# Side-chain replacements in a nanobody against acetylglutamate kinase

The target was acetylglutamate kinase from *Priestia koreensis*.

Target sequence: MAWTRMIMISIAFDLPDESLTTTRLFRNALDMGSLFAEYCGKEKGDQLTKLLQKHLQMMIELVRSSKENAAEAEKIEHDWFLNAHHLADFLYEIHPYQPNEWVQQIFAHYLTLLKTASIFILSGHFYSSITIYDQIEEQALKLSSLFYKILLYTNKN

Starting nanobody, numbered sequentially along the chain: QVQLVETGGGLVQAGGSLRLSCAASGNISSLESIGWYRQAPGKQRELVAAIILGTILAYADSVQGRFTISRDNAKNAVYLQMNSLTPEDTAVYFCNALLVRLGPNYKRYSYWGQGTQVTVSS

Structure prediction before any mutation:
């Protein structure tokens, strides 16, 4: 979560550490995919890595385009939310631990909060962006719990 | 399946006030966000104010403290109270609603109104 906020700030202020922050986030996606590969097989792990990396890339592109091109930002936002829906479906197909609609809602709310945080950061409302990150953390904990439960159920099979 | 109709635009002198109204028809029970964007000639459309997830208020820096967004659930309407207007506020103001349908027919919908002109004379 802290890395997500750091990349949004780096983009908003054109800071030189953007590439390093981006690399760290992409490694987190690789780490999650590698963990899933150990429990669900290489194919599923690789697919999760791709979905998570697409999520991160689209988030970065949305923040960049929101500074300069509203029409492009709207298209990127659409694709970003669609990718999160694919993530929800992917997790449900591995193990339907929770109803698919519940999983979809968690991802949709998570992305809505991330979008809101980027708006606050780009507008210089940093107190509001910090408060929103408490809510983002709550949704991220739900997502982390979902990932963990899927791994537990898969490991016992 | 949602229609948004903006009203309340017009011509006003600098320092004056206007209240924009956005009436929504249809089911907005799954509302992700609803709010106002504006576009001045030769500029990109920009966020003015929004209500996000029913409770989070976002305002552009240029309108903070002067504009207030509010919602009337009984009338299915969203309002933008605009005070201390300046010529820089001159734009077409659009209402936007984002809704999500969950389940096997998942879809995220973006609805836009036709826009209402606000002109602030010096």
């Amino acid at each position: 979560m802290a890395w997500t906020r750091m990349i949004m700030i780096s983009i908003a202020f054109d800071l030189p550490d953007e590439s390093l922050t981006t690399t760290r986030l992409f490694r987190n996606a690789l780490d999650m995919g590698s963990l899933f590969a150990e429990y669900c097989g290489k194919e599923k792990g690789d697919q999760l890595t791709k979905l998570l990396q697409k999520h991160l890339q689209m988030m970065i592109e949305l923040v960049r385009s929101s500074k300069e091109n509203a029409a492009e930002a709207e298209k990127i936002e659409h694709d970003w939310f669609l990718n999160a829906h694919h993530l929800a479906d992917f997790l449900y197909e591995i193990h339907p631990y929770q109803p698919n609609e519940w999983v979809q809602q968690i991802f949709a709310h998570y992305l809505t909060l991330l979008k809101t945080a980027s708006i606050f950061i780009l507008s210089g409302h940093f107190y509001s962006s910090i408060t929103i990150y408490d809510q983002i953390e709550e949704q991220a904990l739900k997502l982390s719990s979902l990932f963990y439960k899927i791994l537990l159920y898969t490991n016992k099979n | 399946q949602v229609q948004l109709v903006e009203t309340g635009g017009g011509l006003v002198q600098a320092g004056g006030s206007l209240r924009l109204s956005c009436a929504a028809s249809g089911n907005i029970s799954s509302l992700e966000s609803i709010g106002w964007y504006r576009q001045a000639p030769g500029k990109q459309r920009e966020l003015v104010a929004a209500i996000i997830l029913g409770t989070i208020l976002a305002y552009a820096d240029s309108v903070q403290g002067r504009f207030t967004i509010s919602r009337d659930n009984a009338k299915n309407a969203v309002y933008l109270q605009m005070n201390s207007l300046t010529p820089e506020d001159t734009a077409v103001y659009f209402c936007n609603a984002l809704l999500v349908r969950l389940g096997p027919n998942y879809k995220r919908y973006s609805y836009w109104g036709q826009g209402t002109q606000v002109t602030v004379s010096s």

All structures and effects on binding were computed predictions, not measurements.

## 1. A58W

Ala58, in the binder's CDR2 loop, lay against the target's Phe120. Its replacement by tryptophan was predicted to hurt binding severely. The variant could not be placed reliably on the target, perhaps because a space suited to a methyl group could not hold an indole ring. The starting sequence remained the working design.

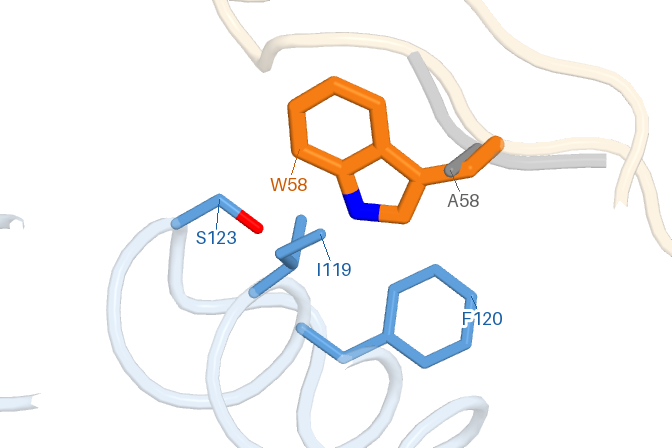
A58W overlaid on the earlier pose, with the old side chain gray, the new one orange, and target Ile119, Phe120 and Ser123 blue. Each close-up shows one of several predicted models, with close polar atoms joined by dashes; some don't hold up in repeat predictions, and the text doesn't count them.

## 2. L53F

Leu53 of CDR2 touched the target's Thr112 and Leu113. Given L53F, predicted binding rose, and the variant became the working design. The ring lay along target Ala108, His109 and Thr112, where its broad face may have covered the helix better. Elsewhere, binder Ile52 reached target Leu113, while framework Glu46 and the backbone of framework Asp61 gained hydrogen bonds to target His125.

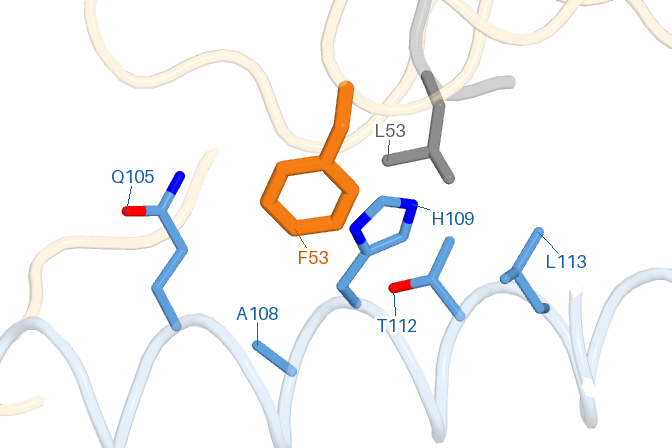
L53F beside target Ala108, His109, Thr112 and Leu113.

## 3. S110L

Ser110 of CDR3 had no lasting contact with the target. The binder was modified through S110L, and its computed affinity rose. Leucine rested against target Glu74, probably using the nonpolar stem that even a charged side chain offers. New packing also joined binder Tyr37 to target Ile119 and binder Leu98 to target Phe81, while binder Glu32 took over from Phe53 at target Ala108. The replacement was kept.

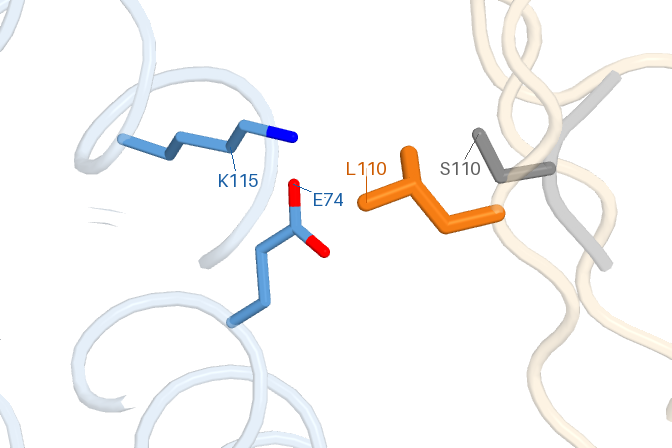
S110L beside target Glu74 and Lys115.

## 4. E32Y and L110S

Glu32 of CDR1 touched target Ala108 and hydrogen-bonded to His109 and Thr112, while binder Leu110 met target Glu74. Together, E32Y and L110S hurt modelled binding badly and were discarded.

Tyrosine still touched target Ala108 and His109 but made none of the hydrogen bonds, and serine only grazed target Glu74. That glutamate gained a salt bridge to binder Arg108 but lost a hydrogen bond to binder Trp112. Both the missing polar contacts and the reversal of step 3 probably contributed.

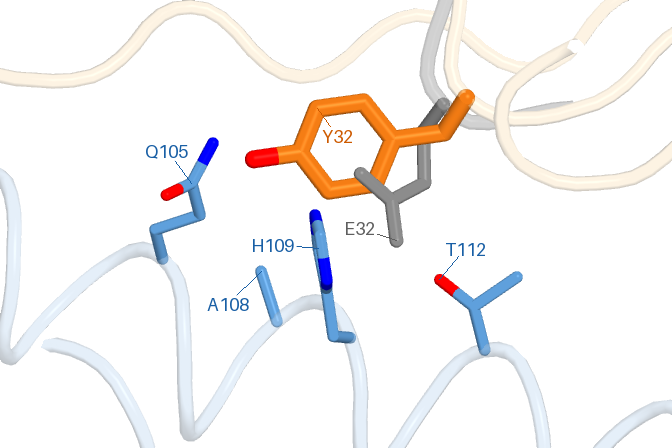
E32Y beside target Ala108, His109 and Thr112.

## 5. I52V and G103S

Ile52 of CDR2 sat against target Leu113 and Thr116, and the backbone of Gly103 in CDR3 hydrogen-bonded to target Gln104. With I52V and G103S, predicted binding dropped sharply, and neither was retained. No dependable model of the complex emerged. Valine may have left a gap, or serine may have disturbed a loop shape that needed glycine, but this step could not separate the two.

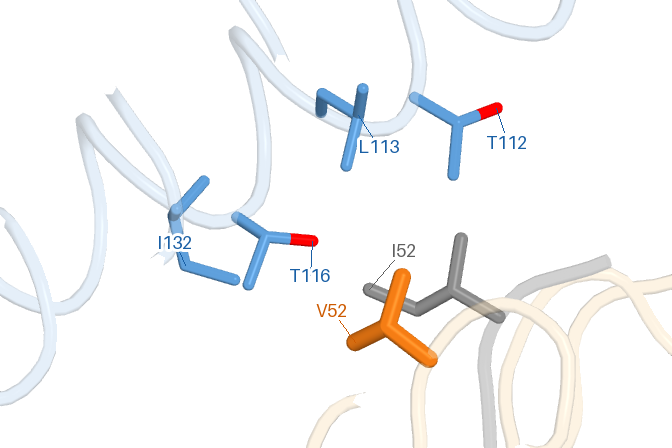
I52V beside target Thr112, Leu113, Thr116 and Ile132.

## 6. G103D

Binder Gly103, with its backbone bond to target Gln104, was next replaced alone. Through G103D, the expected affinity fell, so glycine stayed. The backbone bond disappeared, and aspartate pressed against the similarly charged target Glu101. Hydrogen bonds from binder Tyr106 and Trp112 were also lost, as was packing by Tyr37. Charge repulsion was a plausible cause, possibly compounded by a lack of room for any side chain.

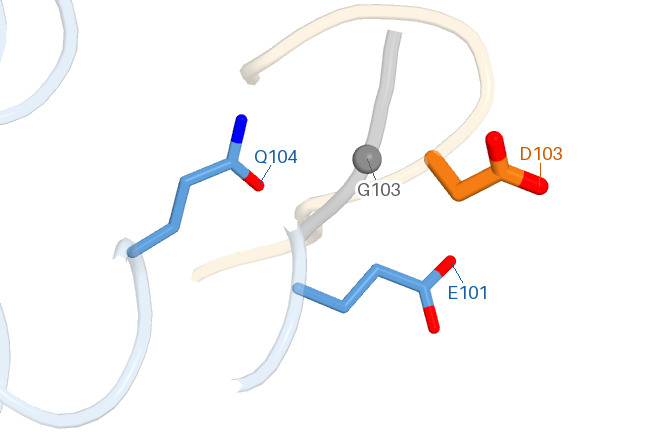
G103D beside target Glu101 and Gln104.

## 7. L102Y

Leu102 of CDR3 lay across target Glu101, Gln104 and Gln105. The L102Y replacement was about neutral for predicted binding and was not adopted. Tyrosine kept these partners and added target Ala108, but target Phe81 lost its packing with binder Val100 and its backbone hydrogen bond with binder Tyr106. Gains and losses along the loop may have cancelled.

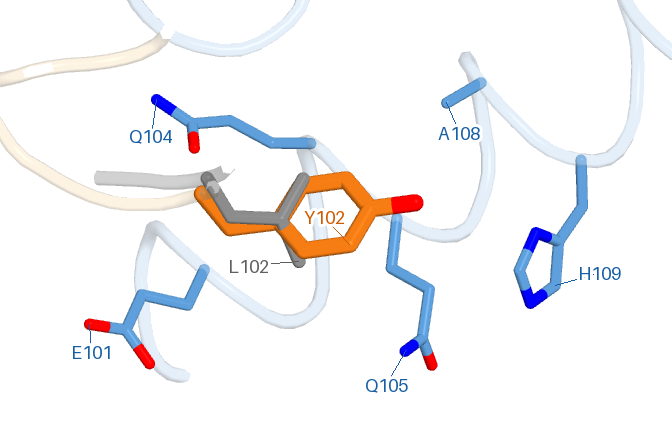
L102Y beside target Glu101, Gln104, Gln105 and Ala108.

## 8. I52L and G103V

Binder Ile52 still touched target Leu113 and Thr116, and binder Gly103 still bonded to target Gln104. Given I52L and G103V, computed binding dropped steeply, and the pair was set aside.

Leucine retained only target Thr116, while valine met target Glu101 and lacked the backbone bond. Binder Tyr37, Val100 and Tyr106 also lost contacts. The resemblance to step 6 suggested that even an uncharged side chain at position 103 could displace CDR3.

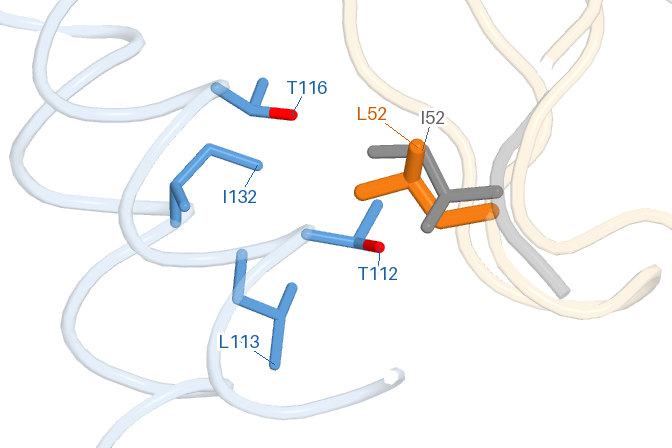
I52L beside target Thr112, Leu113, Thr116 and Ile132.

## 9. A58Y

This step returned to binder Ala58 and its contact with target Phe120. The binder was modified through A58Y, and its predicted affinity fell far below that of the working design. No credible bound arrangement was found. Aromatic rings often pair well, but tyrosine, like tryptophan, probably had too little room here. Alanine was retained.

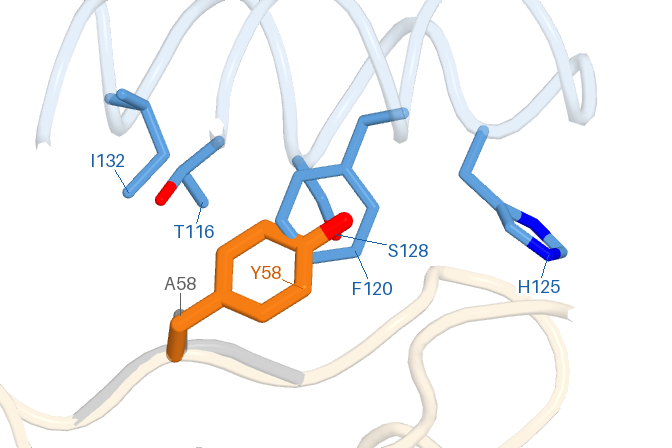
A58Y overlaid on the earlier pose, near target Phe120, His125, Ser128 and Ile132.

## 10. Y59W and R108G

Tyr59 of CDR2 hydrogen-bonded through its backbone to target Ser128. Arg108 of CDR3 lay against target Glu77, His78 and Phe81, forming a salt bridge with the glutamate. Combining Y59W with R108G greatly hurt modelled binding, and neither was carried forward. The binder's placement became uncertain. Glycine could supply none of arginine's side-chain contacts, although the bulk of tryptophan might also have been responsible.

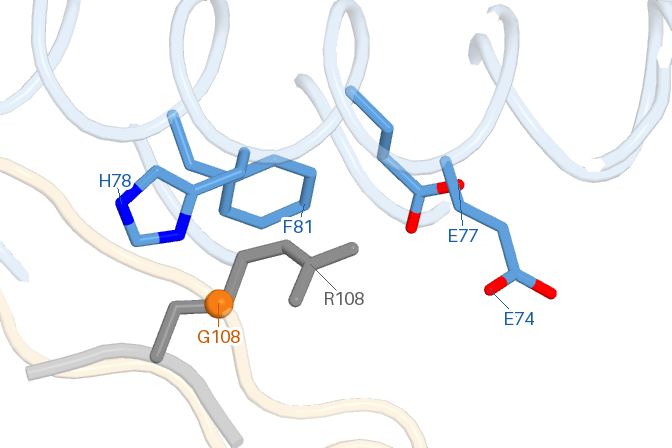
R108G overlaid on the earlier pose, near target Glu77, His78 and Phe81.

## 11. L102R

Binder Leu102 touched a polar patch formed by target Glu101, Gln104 and Gln105. With L102R, predicted binding dropped heavily, so leucine stayed. Arginine might have seemed a natural partner for the glutamate, yet no reliable complex was obtained. Since tyrosine had been tolerated, the site appeared to prefer an uncharged packing surface.

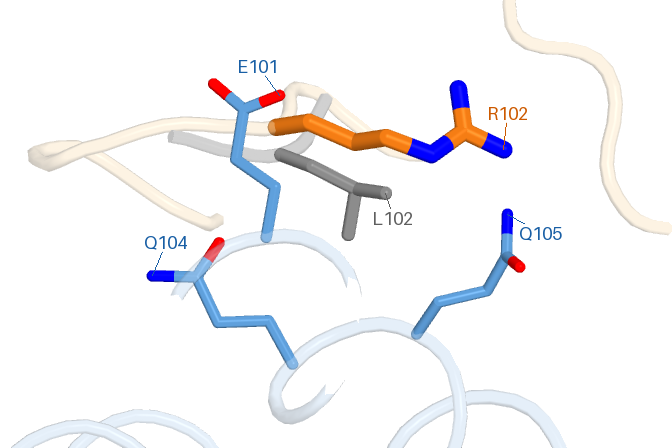
L102R overlaid on the earlier pose, near target Glu101, Gln104 and Gln105.

## 12. F53G and A58I

In CDR2 of the working design, Phe53 touched target His109 and Leu113, and Ala58 touched target Phe120. Through F53G and A58I, computed affinity fell a long way, and both were rejected. The model gave no trustworthy contacts to inspect. Removing the ring may have left a hollow, while branched isoleucine may have crowded its neighbours.

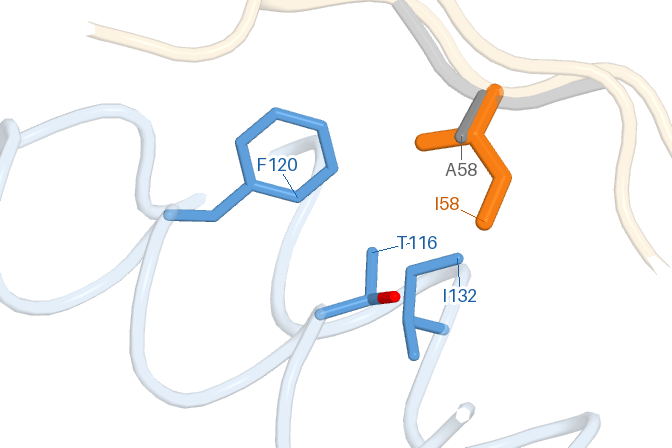
A58I overlaid on the earlier pose, near target Thr116, Phe120 and Ile132.

## 13. S30E and I52L

Ser30 of CDR1 made no persistent target contact, whereas binder Ile52 met target Leu113 and Thr116. S30E and I52L together helped predicted binding, and both entered the working design.

The contacts did not explain the gain. Glutamate found no stable partner, leucine touched only target Thr116, and binder Tyr37 lost target Ile119. Neither replacement could be credited alone, but the tolerance of leucine here pointed to G103V as the likelier cause of the loss in step 8.

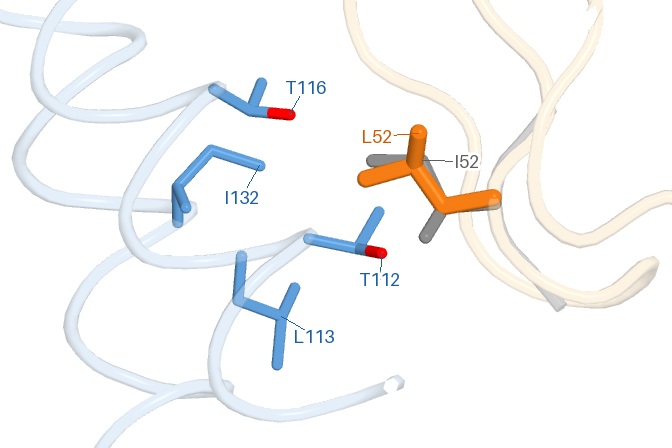
I52L beside target Thr112, Leu113, Thr116 and Ile132.

## 14. L102F and P104V

In CDR3, Leu102 now rested on target Gln104 and Gln105, and Pro104 just brushed target Glu101. L102F with P104V was roughly neutral for modelled binding, leaving the working design unchanged. Phenylalanine added target Glu101 and Ala108, valine had no regular partner, and binder Leu52 reached target Thr112. As in step 7, binder Val100 lost target Phe81, which may have offset the wider coverage.

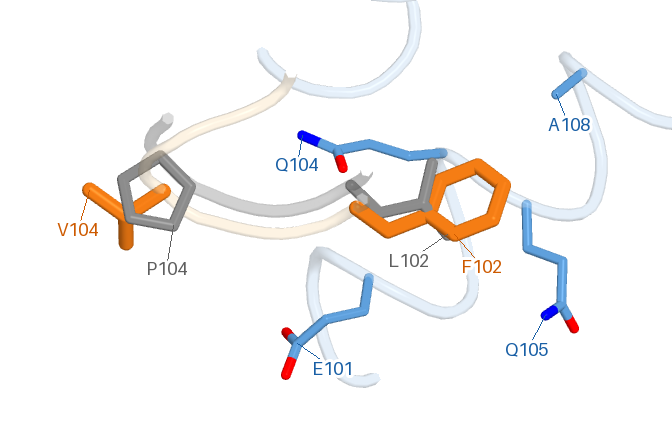
L102F and P104V beside target Glu101, Gln104, Gln105 and Ala108.

## 15. F53L and R108Y

Binder Phe53 covered target His109, Thr112 and Leu113. Binder Arg108 touched target His78 and Phe81 and formed a salt bridge to Glu77, but also lay near the target's positive Lys115. Given F53L and R108Y, predicted binding rose, and both were kept.

Leucine retained the partners of phenylalanine. Tyrosine preserved arginine's packing and hydrogen-bonded to target Glu77, while binder Val100 and Tyr106 gained packing on target Ala108 and Phe81, respectively. Relief of charge repulsion was a plausible reason, especially as F53L undid an earlier gain, but R108Y was never tested alone.

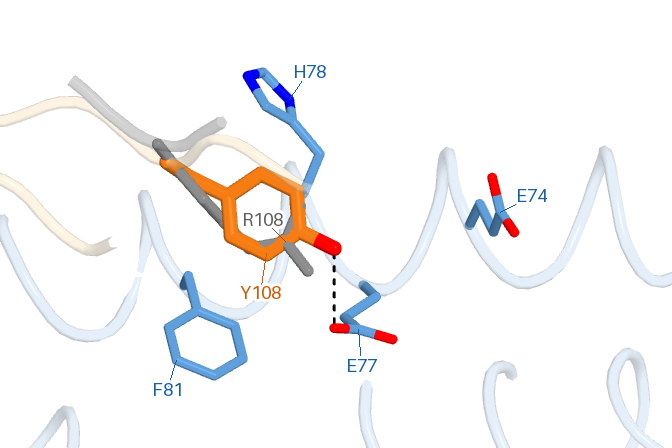
R108Y beside target Glu74, Glu77, His78 and Phe81.

## 16. L98I

Leu98 of CDR3 leaned on target Phe81. The binder was modified through L98I, and its expected affinity held about steady. Isoleucine touched target Lys115 instead, apparently exchanging one packing contact for another of similar worth. The working design kept leucine.

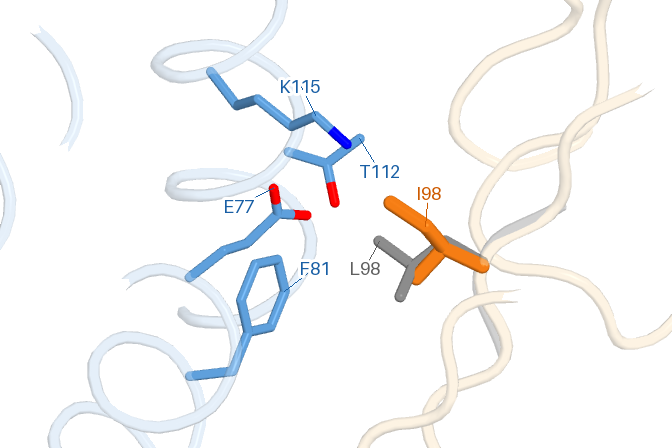
L98I beside target Glu77, Phe81, Thr112 and Lys115.

## 17. L110W

Binder Leu110 rested against target Glu74. The L110W replacement hurt predicted binding and was not adopted. Tryptophan met target Lys115 instead. Although binder Glu32 gained a hydrogen bond to the backbone of target His109, the packing acquired by binder Val100 and Tyr106 in step 15 disappeared, suggesting that the large ring had shifted CDR3.

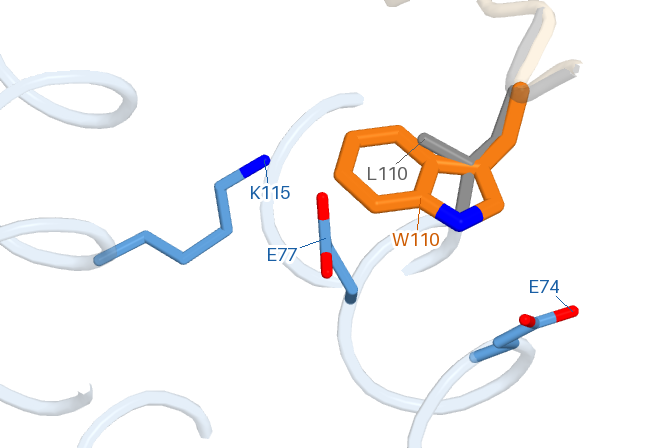
L110W beside target Glu74, Glu77 and Lys115.

## The final design and the target's preferences

The best design came from step 15. It carried S30E, I52L, R108Y and S110L, with position 53 restored to leucine. Its interface was modelled with confidence, and its predicted binding was far better than that of the starting nanobody.

Final sequence: QVQLVETGGGLVQAGGSLRLSCAASGNISELESIGWYRQAPGKQRELVAAILLGTILAYADSVQGRFTISRDNAKNAVYLQMNSLTPEDTAVYFCNALLVRLGPNYKYYLYWGQGTQVTVSS

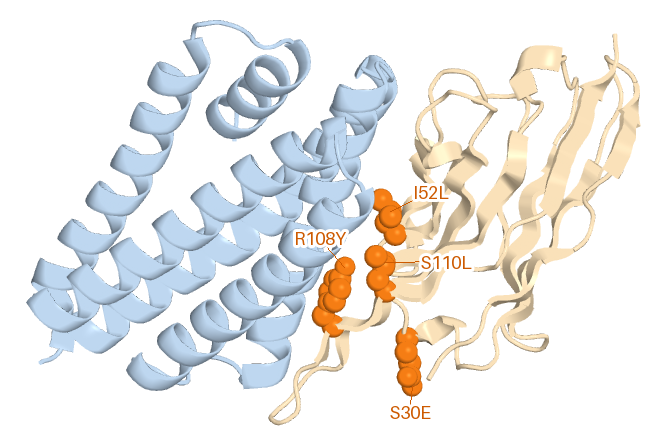
The final complex, with the target pale blue, the binder pale orange, and side chains differing from the start shown as orange spheres.

In CDR3, the predictions favored uncharged side chains, even against acidic parts of the target. Leucine at position 110 suited target Glu74 better than serine or tryptophan. Binder Tyr108, introduced as part of a pair, combined a hydrogen bond to target Glu77 with packing on Phe81, alongside binder Leu98, Val100 and Tyr106. Position 98 also accepted isoleucine, and position 102 accepted aromatic rings without gain. Glycine was preferred at 103, where the backbone bonded to target Gln104.

In CDR2, the predictions favored hydrophobic residues at 52 and 53 against the target helix from His109 to Thr116, and a small alanine at 58 against target Phe120. Polar contacts completed the interface, including those from binder Glu32 to target His109 and Thr112, and from the untested framework Asp61 to the target stretch from His125 to Ser128.

The predictions argued against bulk at binder position 58, arginine at 102, any tested side chain at 103 and tryptophan at 110. Tyrosine at 32, tryptophan at 59 and glycine at 53 or 108 also fared poorly, although each was seen only alongside another replacement.